# Substitutions in a minibinder against ribosomal RNA large subunit methyltransferase H

The target was ribosomal RNA large subunit methyltransferase H from Veillonella.

Target sequence: MKFSIYCIGKLKEPYLREGVAEFVKRLQPYGGVTITELPESKLGDKPSPSDKQKALYDEGQRLLKYCNPQAFVVLLDVYGKQMSSEELAKRISELEVQGHSEMIFFIGGAFGVSEELRQRAQWKLSISPMTFTHQMVRLVLVEQLYRACKINRNEPYHW

Starting binder: HSSASSEELLDELEREIDERQEELYEAFKEYAKQNYGIDIGLSAEEVIRRFENKEYESDGQFVAYILLYHAYDQFKNEKEALRELRRQ

This is the structural model for those sequences.
């Protein structure tokens, strides 16, 4: 399974970049992961609700344009389904058996995601019961994908 | 301008920062417990020291310490800004 992560904005802290880079490196033997960072929308100091909705729509359309139409699409959403690492690993394995070769994970920005992007997502996944920042969600996601690969190959994961 | 004194407003802002920091710390501790089986009984200061010195023995500790370090770093500038206002 190839993993693709699409997210809004950059990792601002060096230790977050280091943490994400380590698990990206570790994922290489398992099919790898690519991370695509899209620019944050610039709304000025006092965006109206309609300014926010337009920014979300534009972000969603950019993400959908880059989306491989055959990929299985997952949205990271705090109200999504929480899964154990074992459940996530099982679901990934089931998708491979069903003939999927790519999973795309979307991480929205500070204003959330467009309704069009929500409707395109085939799963809505929660990796935390709390609102993590989109930068923290990125780190947690790459680690969880690595752990799922280890579980699916019956390899030890070092806690 | 509100009728609250400047000191009362600064006290309220500090409580709000502390509450957000505590929520984030508890979220990260709960995440480490549920996902790595790690019960972090260390102080924030000890976690920060261990992370900066690369004193972690597992991938779970590595991620947990990064998350807790980020929580510390995220609120550090806000708390310093309040200390400067109190000195004026």
């Amino acid at each position: 399974m190839k993993f693709s992560i699409y997210c809004i904005g950059k990792l601002k802290e060096p230790y977050l970049r280091e943490g994400v880079a380590e698990f990206v490196k570790r994922l290489q033997p398992y099919g790898g992961v690519t991370i695509t960072e899209l620019p944050e929308s610039k709304l000025g100091d006092k965006p109206s609700p309609s300014d926010k909705q337009k920014a979300l729509y534009d972000e969603g359309q950019r993400l959908l344009k880059y989306c491989n139409p055959q990929a299985f699409v997952v949205l990271l959403d705090v109200y999504g389904k929480q899964m154990s690492s074992e459940e996530l690993a099982k679901r990934i394995s089931e998708l491979e058996v069903q003939g999927h070769s790519e999973m795309i994970f979307f991480i929205g920005g500070a204003f959330g995601v467009s309704e069009e992007l929500r409707q395109r997502a085939q799963w809505k996944l929660s990796i935390s019961p709390m609102t993590f920042t989109h930068q923290m969600v990125r780190l947690v996601l790459v680690e969880q994908l690595y752990r799922a690969c280890k579980i699916n190959r019956n390899e030890p994961y070092h806690w | 301008h509100s009728s609250a004194s400047s000191e009362e407003l600064l006290d309220e802002l500090e409580r709000e920062i502390d509450e957000r920091q505590e929520e984030l710390y508890e979220a990260f501790k709960e995440y480490a417990k549920q996902n790595y089986g790690i019960d972090i009984g260390l102080s924030a200061e000890e976690v920060i020291r261990r992370f900066e010195n690369k004193e972690y023995e597992s991938d779970g500790q590595f991620v947990a310490y990064i998350l807790l370090y980020h929580a510390y770093d995220q609120f550090k500038n806000e708390k310093e800004a309040l200390r400067e206002l109190r000195r004026q």

All structures and binding effects here were predicted by computation, and none was measured.

## Tyr36Phe/Asp59Ser/Gly60Trp

In the starting binder, the initial reference, Tyr36 (helix 1) hydrogen-bonded to target Glu143 and touched Trp159. In helix 3, Asp59 formed a salt bridge with target Arg26 and contacted Phe23, Tyr157 and His158, while Gly60 only grazed His158 and Trp159.

The mutant was expected to reduce affinity. Phe36 lost the hydrogen bond, and Ser59 touched only target Trp159. Trp60 reached target Arg147 and Tyr157, but its bulk may have unsettled the neighboring contacts.

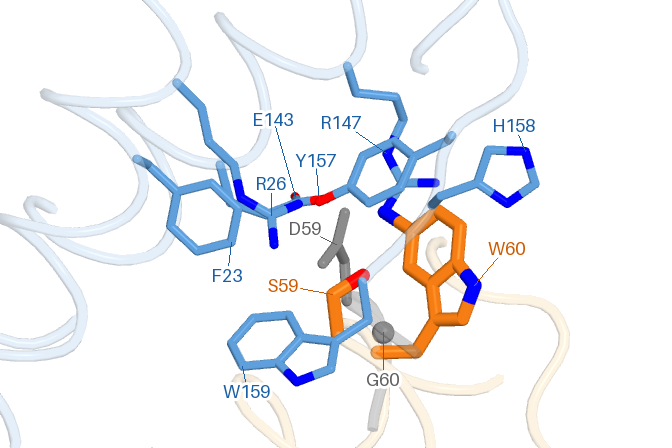
Asp59Ser and Gly60Trp near target Arg26, Arg147, Tyr157 and Trp159, with old side chains gray, new ones orange and target residues blue. Here and below, any dashes link polar atoms that lie close in one sampled model; only those that persist from model to model count as bonds in the text.

## Asp59Ala/Gln74Glu

This mutant removed the charge facing target Arg26 and replaced helix 3's Gln74, which brushed target Thr133.

Computed binding stayed about level, and the reference was kept. Ala59 lay against target Phe23, Tyr157 and Trp159, while Glu74 found no steady partner. The salt bridge seemed dispensable, perhaps because a methyl group suited those rings.

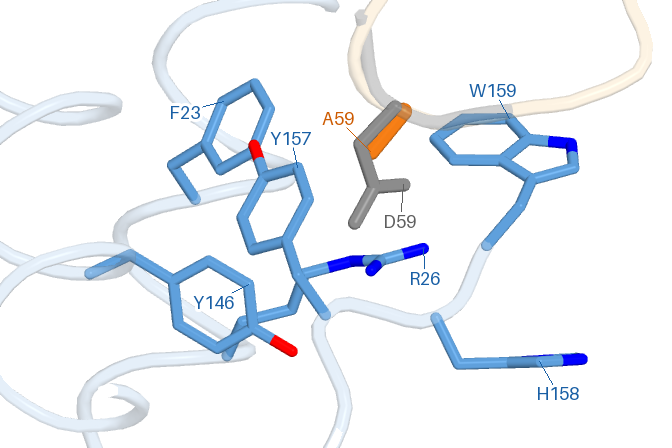
Asp59Ala beside target Phe23, Arg26, Tyr157 and Trp159.

## Phe28Ile/Gln34Arg/Asp73Thr

In helix 1, Phe28 rested on target Phe132 and Met136, and Gln34 had no lasting contact. Helix 3's Asp73 hydrogen-bonded to target Tyr15 but sat near the similarly charged Glu13.

The combination was predicted to stabilize the complex greatly and became the reference. Ile28 kept both hydrophobic partners, Arg34 stayed unengaged, and Thr73 only grazed target Tyr15. Binder Glu23, Leu24 and Ala27 gained contacts with target Thr131, Phe132 and Pro129, respectively. The smaller isoleucine may have let helix 1 settle closer while threonine relieved charge repulsion, though neither was tested alone.

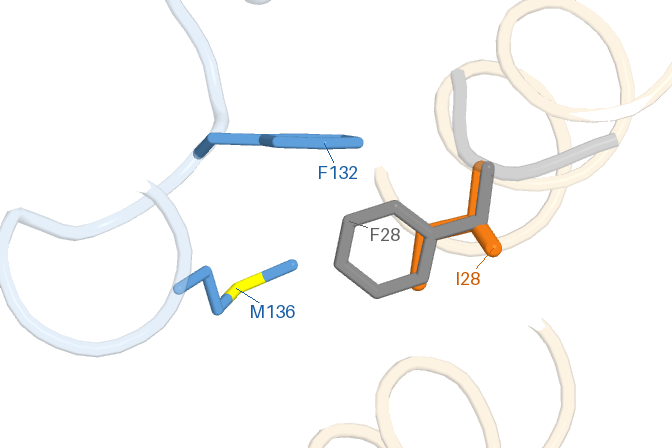
Phe28Ile against target Phe132 and Met136.

## Leu24Val/Ala27Val/Ser58Val

Leu24 now touched target Thr131, Phe132 and Met136, and Ala27 met Pro129. Ser58, in the loop before helix 3, skimmed target Trp159.

With valine at all three positions, computed binding went down. Val24 and Val58 had no steady contacts, although Val27 still met target Pro129. Binder Tyr31 also lost its hydrogen bond to target Gln144. Valine is a relatively poor helix former, and extra bulk at 27 may have displaced helix 1.

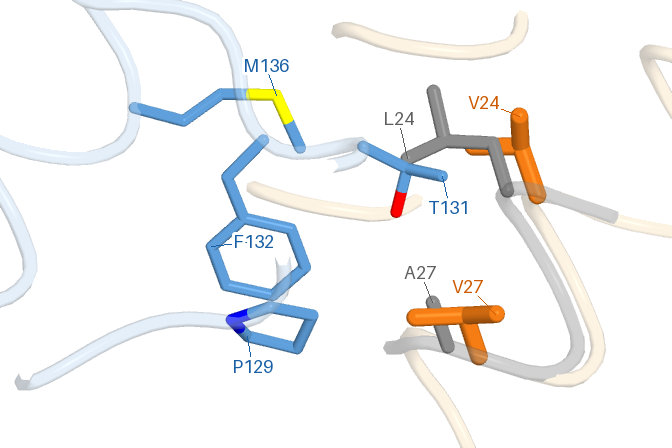
Leu24Val and Ala27Val near target Pro129, Thr131, Phe132 and Met136.

## Asn35Lys/Ser58Gln

Asn35, in helix 1, made a backbone hydrogen bond to target Arg147, and Ser58 lay just within reach of Trp159.

This pair was expected to hurt badly, and the binder adopted a different pose. Lys35 had no stable partner, and Gln58 barely reached target Glu18. With the whole pose altered, local contacts could not identify the cause.

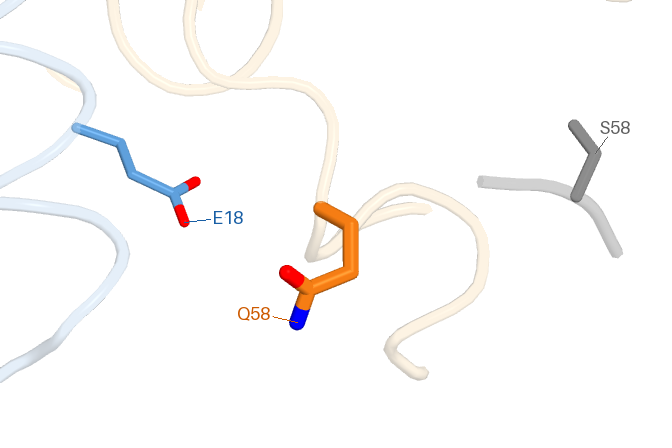
Ser58Gln near target Glu18, with the old binder overlaid on the new pose.

## Tyr69Lys/His70Tyr

Both helix 3 residues leaned on target Tyr15. His70 also hydrogen-bonded to it and touched Leu16 and Met136.

The mutant was expected to enhance affinity and was carried forward as the reference. Lys69 still lay against target Tyr15, while Tyr70 spanned Glu13, Tyr15, Leu16, Gln135 and Met136. Binder Ile66 gained contacts with target Tyr15 and Leu16, and Thr73 hydrogen-bonded to Tyr15. Closer seating of helix 3 plausibly explained the gain, which belonged to the pair.

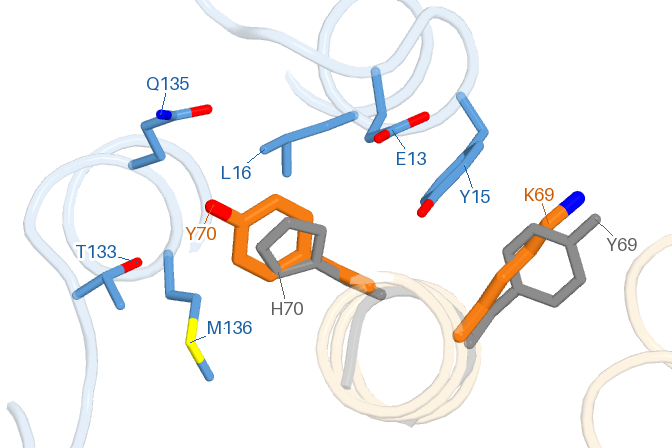
Tyr69Lys and His70Tyr among target Glu13, Tyr15, Leu16, Gln135 and Met136.

## Tyr36Asp/Lys69Leu/Thr73Lys

Tyr36 hydrogen-bonded to target Glu143 and rested against Arg147 and Trp159. Lys69 and Thr73 both engaged target Tyr15, the latter through a hydrogen bond.

These substitutions were predicted to destabilize the complex. Asp36 and Lys73 formed salt bridges with target Arg147 and Glu13, respectively, and Leu69 stayed on Tyr15. The ion pairs apparently did not make up for the lost ring and hydrogen bonds, and Asp36 also brought negative charge toward target Glu143.

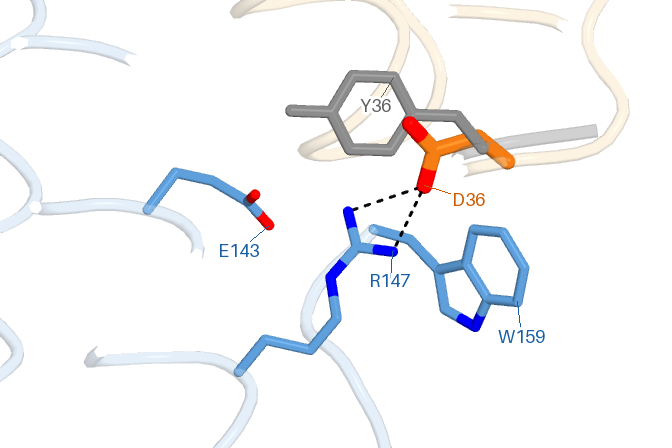
Tyr36Asp near target Glu143, Arg147 and Trp159.

## Tyr31Leu/Asn35Leu/Ser58Asn

Helix 1's Tyr31 covered target Phe132 and Val140. Both it and Asn35 hydrogen-bonded to target Gln144, and Ser58 touched Trp159.

Predicted affinity hardly changed, so the reference stood. Leu31 kept the hydrophobic contacts and added target Ile127. Leu35 lay against target Gln144 with a backbone hydrogen bond to Ser85, and Asn58 stayed on Trp159. New nonpolar contact seemed to offset the lost bonds to Gln144.

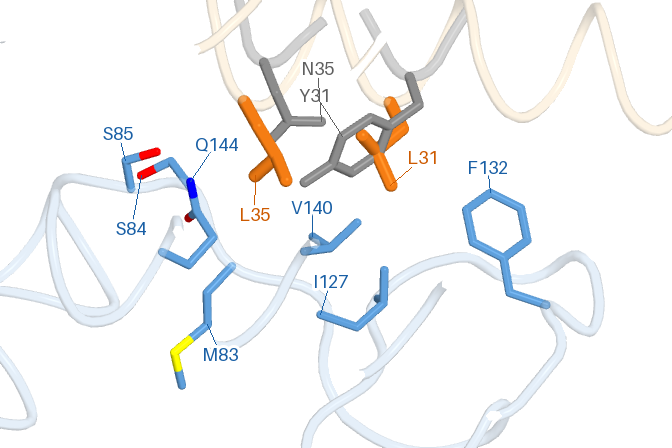
Tyr31Leu and Asn35Leu near target Ser85, Ile127, Phe132, Val140 and Gln144.

## Tyr31Met/Tyr36Gln/Tyr70Phe

The three binder tyrosines engaged separate target patches: Tyr31 at Phe132, Val140 and Gln144, Tyr36 at Glu143, Arg147 and Trp159, and Tyr70 around Tyr15 and Met136.

Computed binding fell sharply. Met31 lost the bond to target Gln144, and Gln36 kept only the bond to Glu143, whereas Phe70 retained the tyrosine's partners. Binder Leu24 and Ala27 also left target Thr131 and Pro129, suggesting that helix 1 had loosened.

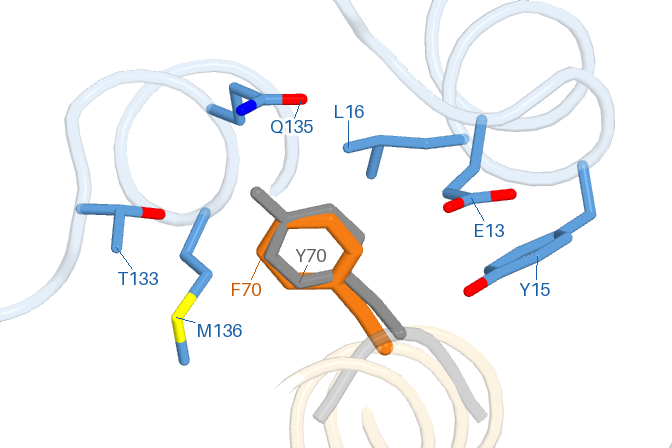
Tyr70Phe among target Glu13, Tyr15, Leu16, Gln135 and Met136.

## Glu23Leu/Asn35Arg

In helix 1, Glu23 touched target Thr131, and Asn35 bonded to Gln144 and Arg147.

The predicted effect was neutral, and neither substitution was kept. Leu23 lost contact, while the longer Arg35 hydrogen-bonded to target Ser85, Gln144 and the Met83 backbone. Those bonds may only have balanced the losses and the cost of ordering a flexible side chain.

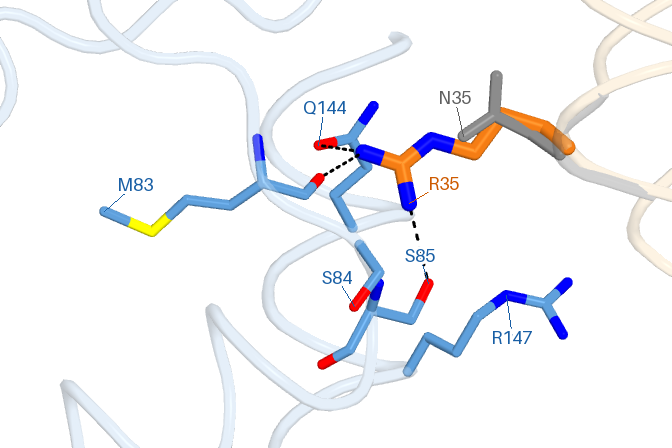
Asn35Arg near target Met83, Ser85, Gln144 and Arg147.

## Tyr31Leu/Phe51Leu/Tyr70Asn

Tyr31 sat on target Phe132 and Val140, helix 2's Phe51 touched target Tyr15, and Tyr70 covered the patch from Glu13 to Met136.

The complex was predicted to be about as stable as the reference. Leu31 held its hydrophobic partners, Leu51 lost contact, and Asn70 retained only target Leu16 and Met136. The contacts did not explain this tolerance, but a ring at 70 was evidently not essential in this combination.

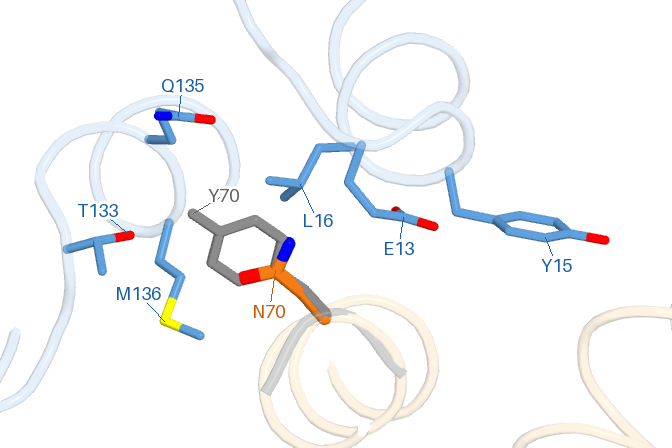
Tyr70Asn near target Tyr15, Leu16 and Met136.

## Glu23Arg/Tyr36Phe/Asp59Glu

Binder Glu23 met target Thr131, Tyr36 bonded to Glu143, and Asp59 touched Phe23 while pairing with Arg26.

The mutant was expected neither to help nor to hurt, leaving the reference in place. Arg23 made no steady contact, and Phe36 lay on target Glu143 and Arg147 without a hydrogen bond. Glu59 kept the salt bridge and reached target Tyr157 and His158. Phenylalanine's tolerance here cast more suspicion on Ser59 and Trp60 in the first mutant.

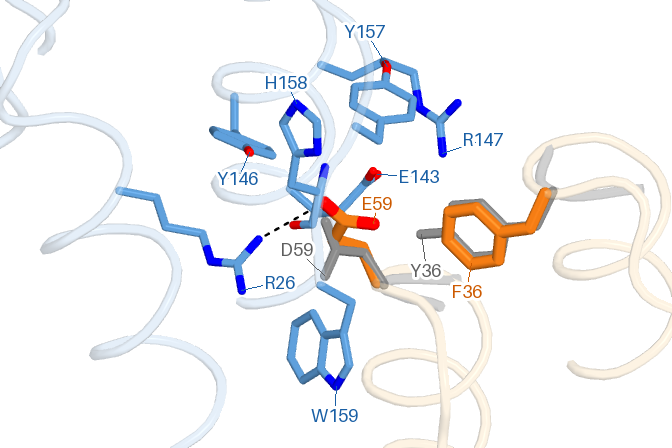
Asp59Glu and Tyr36Phe near target Arg26, Glu143, Arg147, Tyr157 and His158.

## Leu24Phe/Ala27Pro

On neighboring turns of helix 1, Leu24 contacted target Thr131, Phe132 and Met136, and Ala27 faced Pro129.

Replacing both was expected to reduce affinity. Phe24 merely grazed target Thr131, while Pro27 stayed against Pro129. Proline cannot donate a helical backbone hydrogen bond and may have distorted helix 1, although a poor fit of phenylalanine was also possible.

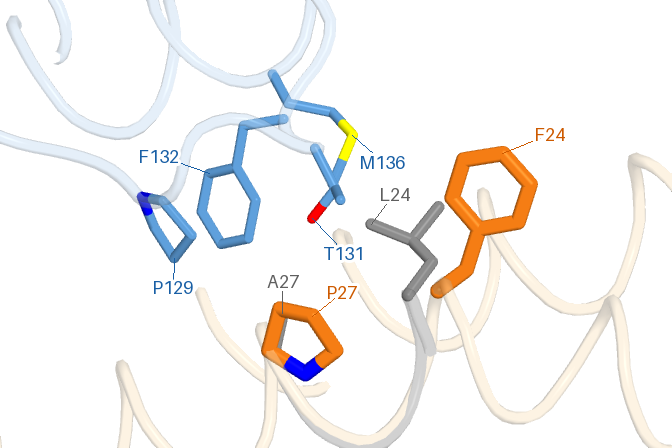
Leu24Phe and Ala27Pro near target Pro129, Thr131, Phe132 and Met136.

## Phe51Tyr/Glu57Asp/Phe62Tyr

Phe51 touched target Tyr15, and the loop residue Glu57 made a backbone hydrogen bond to target His158. Helix 3's Phe62 lay across target Gly19, Glu22 and Phe23.

Computed binding was essentially unchanged, and the mutant was set aside. Both tyrosines kept the phenylalanines' contacts, suggesting room for a hydroxyl at each site. Asp57 lost its bond at little apparent cost.

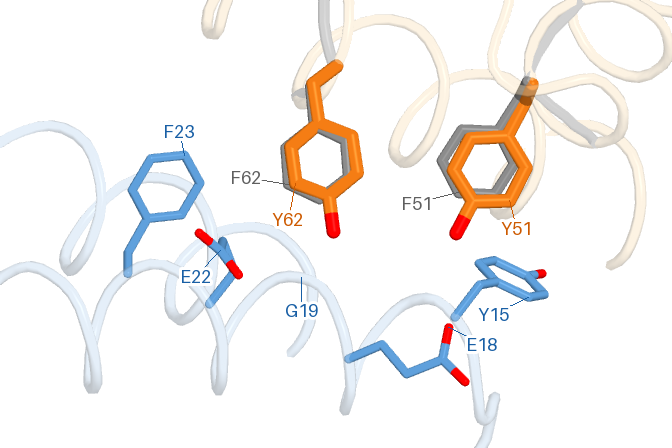
Phe51Tyr and Phe62Tyr beside target Tyr15, Gly19, Glu22 and Phe23.

## Asn35Gln/Val63Met/Ile66Trp

Asn35 bonded to target Gln144 and Arg147. In helix 3, Val63 nestled against target Phe23, Leu139 and Glu143, and Ile66 against Tyr15, Leu16 and Leu139.

A large drop in affinity was predicted. Gln35 bonded to target Gln144 and the Met83 backbone, and Trp66 bonded to Tyr15 and reached Gly19 and Phe23. However, Met63 and Trp66 both lost target Leu139, and binder Asp59 switched from target Arg26 to Arg147. The larger side chains probably pushed helix 3 out of position.

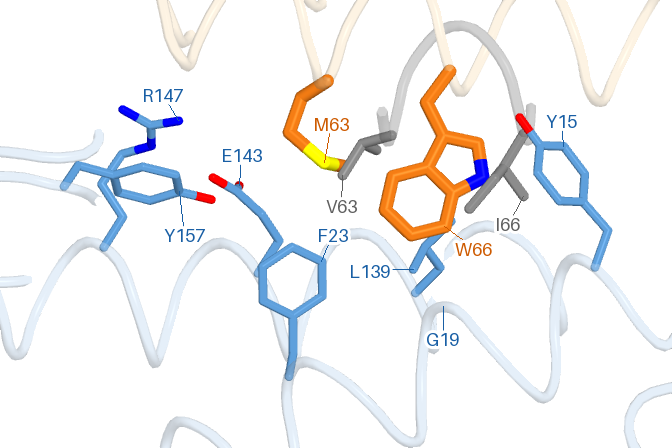
Val63Met and Ile66Trp near target Tyr15, Gly19, Phe23, Leu139 and Glu143.

## Asn35Tyr/Val63Trp

Aromatic residues replaced Asn35, the partner of target Gln144 and Arg147, and Val63, which sat among Phe23, Leu139 and Glu143.

The pair was predicted to destabilize the complex severely. Tyr35 kept only the backbone bond to target Arg147. Trp63 retained valine's partners, but binder Tyr36 lost its bond to target Glu143, Phe62 left Glu22, and Ile66 left Leu139. This again suggested crowding at 63, though position 35 had changed both times.

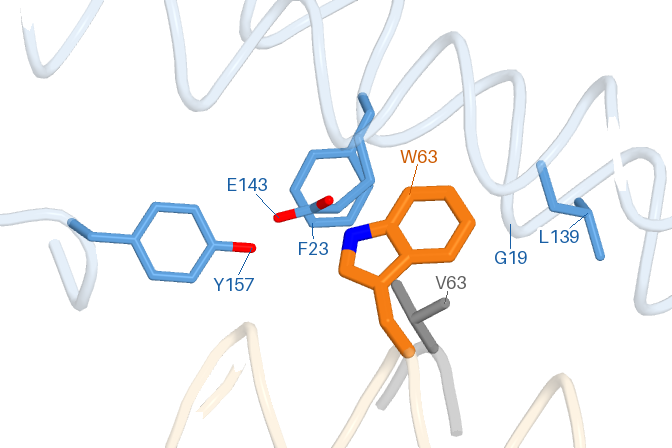
Val63Trp among target Phe23, Leu139 and Glu143.

## Arg34Gln/Gln61Glu

Neither Arg34 in helix 1 nor Gln61 in helix 3 had a steady target contact.

Computed binding held steady, as did the reference. Both replacements remained unengaged. Since Gln34 restored the starting residue, the earlier large gain more likely came from Phe28Ile, Asp73Thr or both.

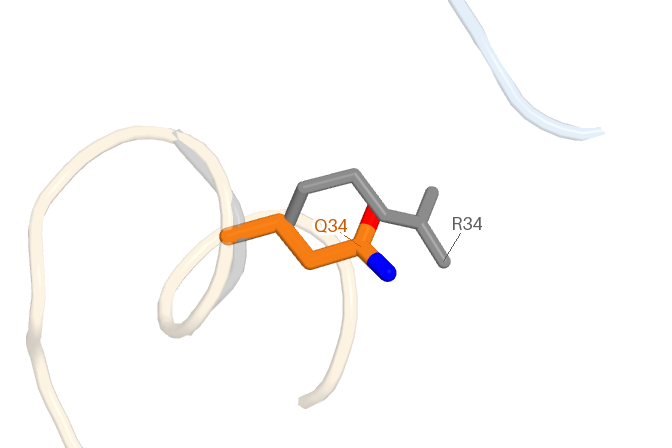
Arg34Gln, with no target residue close enough to be drawn.

## Leu24Gln/Tyr31Leu/Asn35Leu

Leu24 touched target Thr131, Phe132 and Met136, while Tyr31 and Asn35 hydrogen-bonded to Gln144.

Affinity was expected to match that of the reference, which was retained. Gln24 kept only target Met136, Leu31 contacted Ile127, Phe132 and Val140, and Leu35 rested on Gln144. The tolerance of glutamine at 24 hinted that the substitutions at 27 had contributed to the earlier losses.

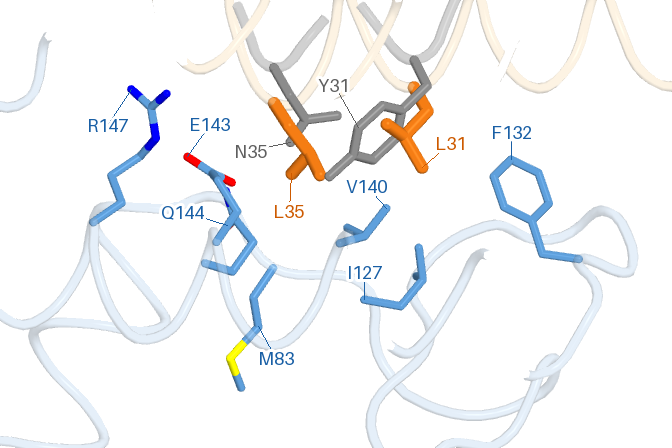
Tyr31Leu and Asn35Leu near target Ile127, Phe132, Val140 and Gln144.

## The resulting design

The best design overall carried Phe28Ile/Gln34Arg/Tyr69Lys/His70Tyr/Asp73Thr. It was predicted to bind far better than the starting binder, with a confidently modelled interface.

Final binder: HSSASSEELLDELEREIDERQEELYEAIKEYAKRNYGIDIGLSAEEVIRRFENKEYESDGQFVAYILLKYAYTQFKNEKEALRELRRQ

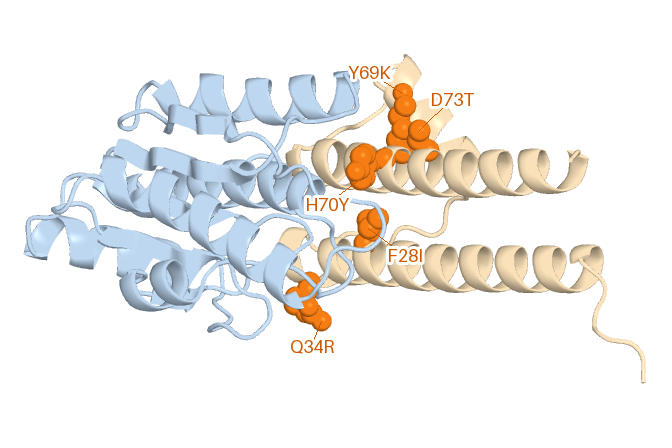
The final complex, with the target pale blue, the binder pale orange and side chains that differ from the start as orange spheres.

## What the predictions favored

The predictions favored compact hydrophobic side chains over the target's Phe132, Met136 and Leu139, supplied by binder Leu24, Ile28, Val63, Ile66 and Leu67. They also favored a small Ala27 beside target Pro129, tyrosine or leucine at 31 over Val140, and aromatic rings at 36, by Glu143 and Arg147, and at 62, by Gly19 and Phe23. Near target Glu13 and Tyr15, the preferred combination was Lys69, Tyr70 and a neutral Thr73, although asparagine was tolerated at 70.

Binder positions 23, 34, 51, 57, 59 and 61 accepted substitutions, while the outcome at 35 varied with the residue and its companions. Extra salt bridges or hydrogen bonds did not guarantee better computed binding. The combinations to avoid were those that added bulk at 60, 63 or 66, put valine or proline at 27, removed the ring at 36, or paired Lys35 with Gln58. Because substitutions always came in groups, each of these preferences remained an inference.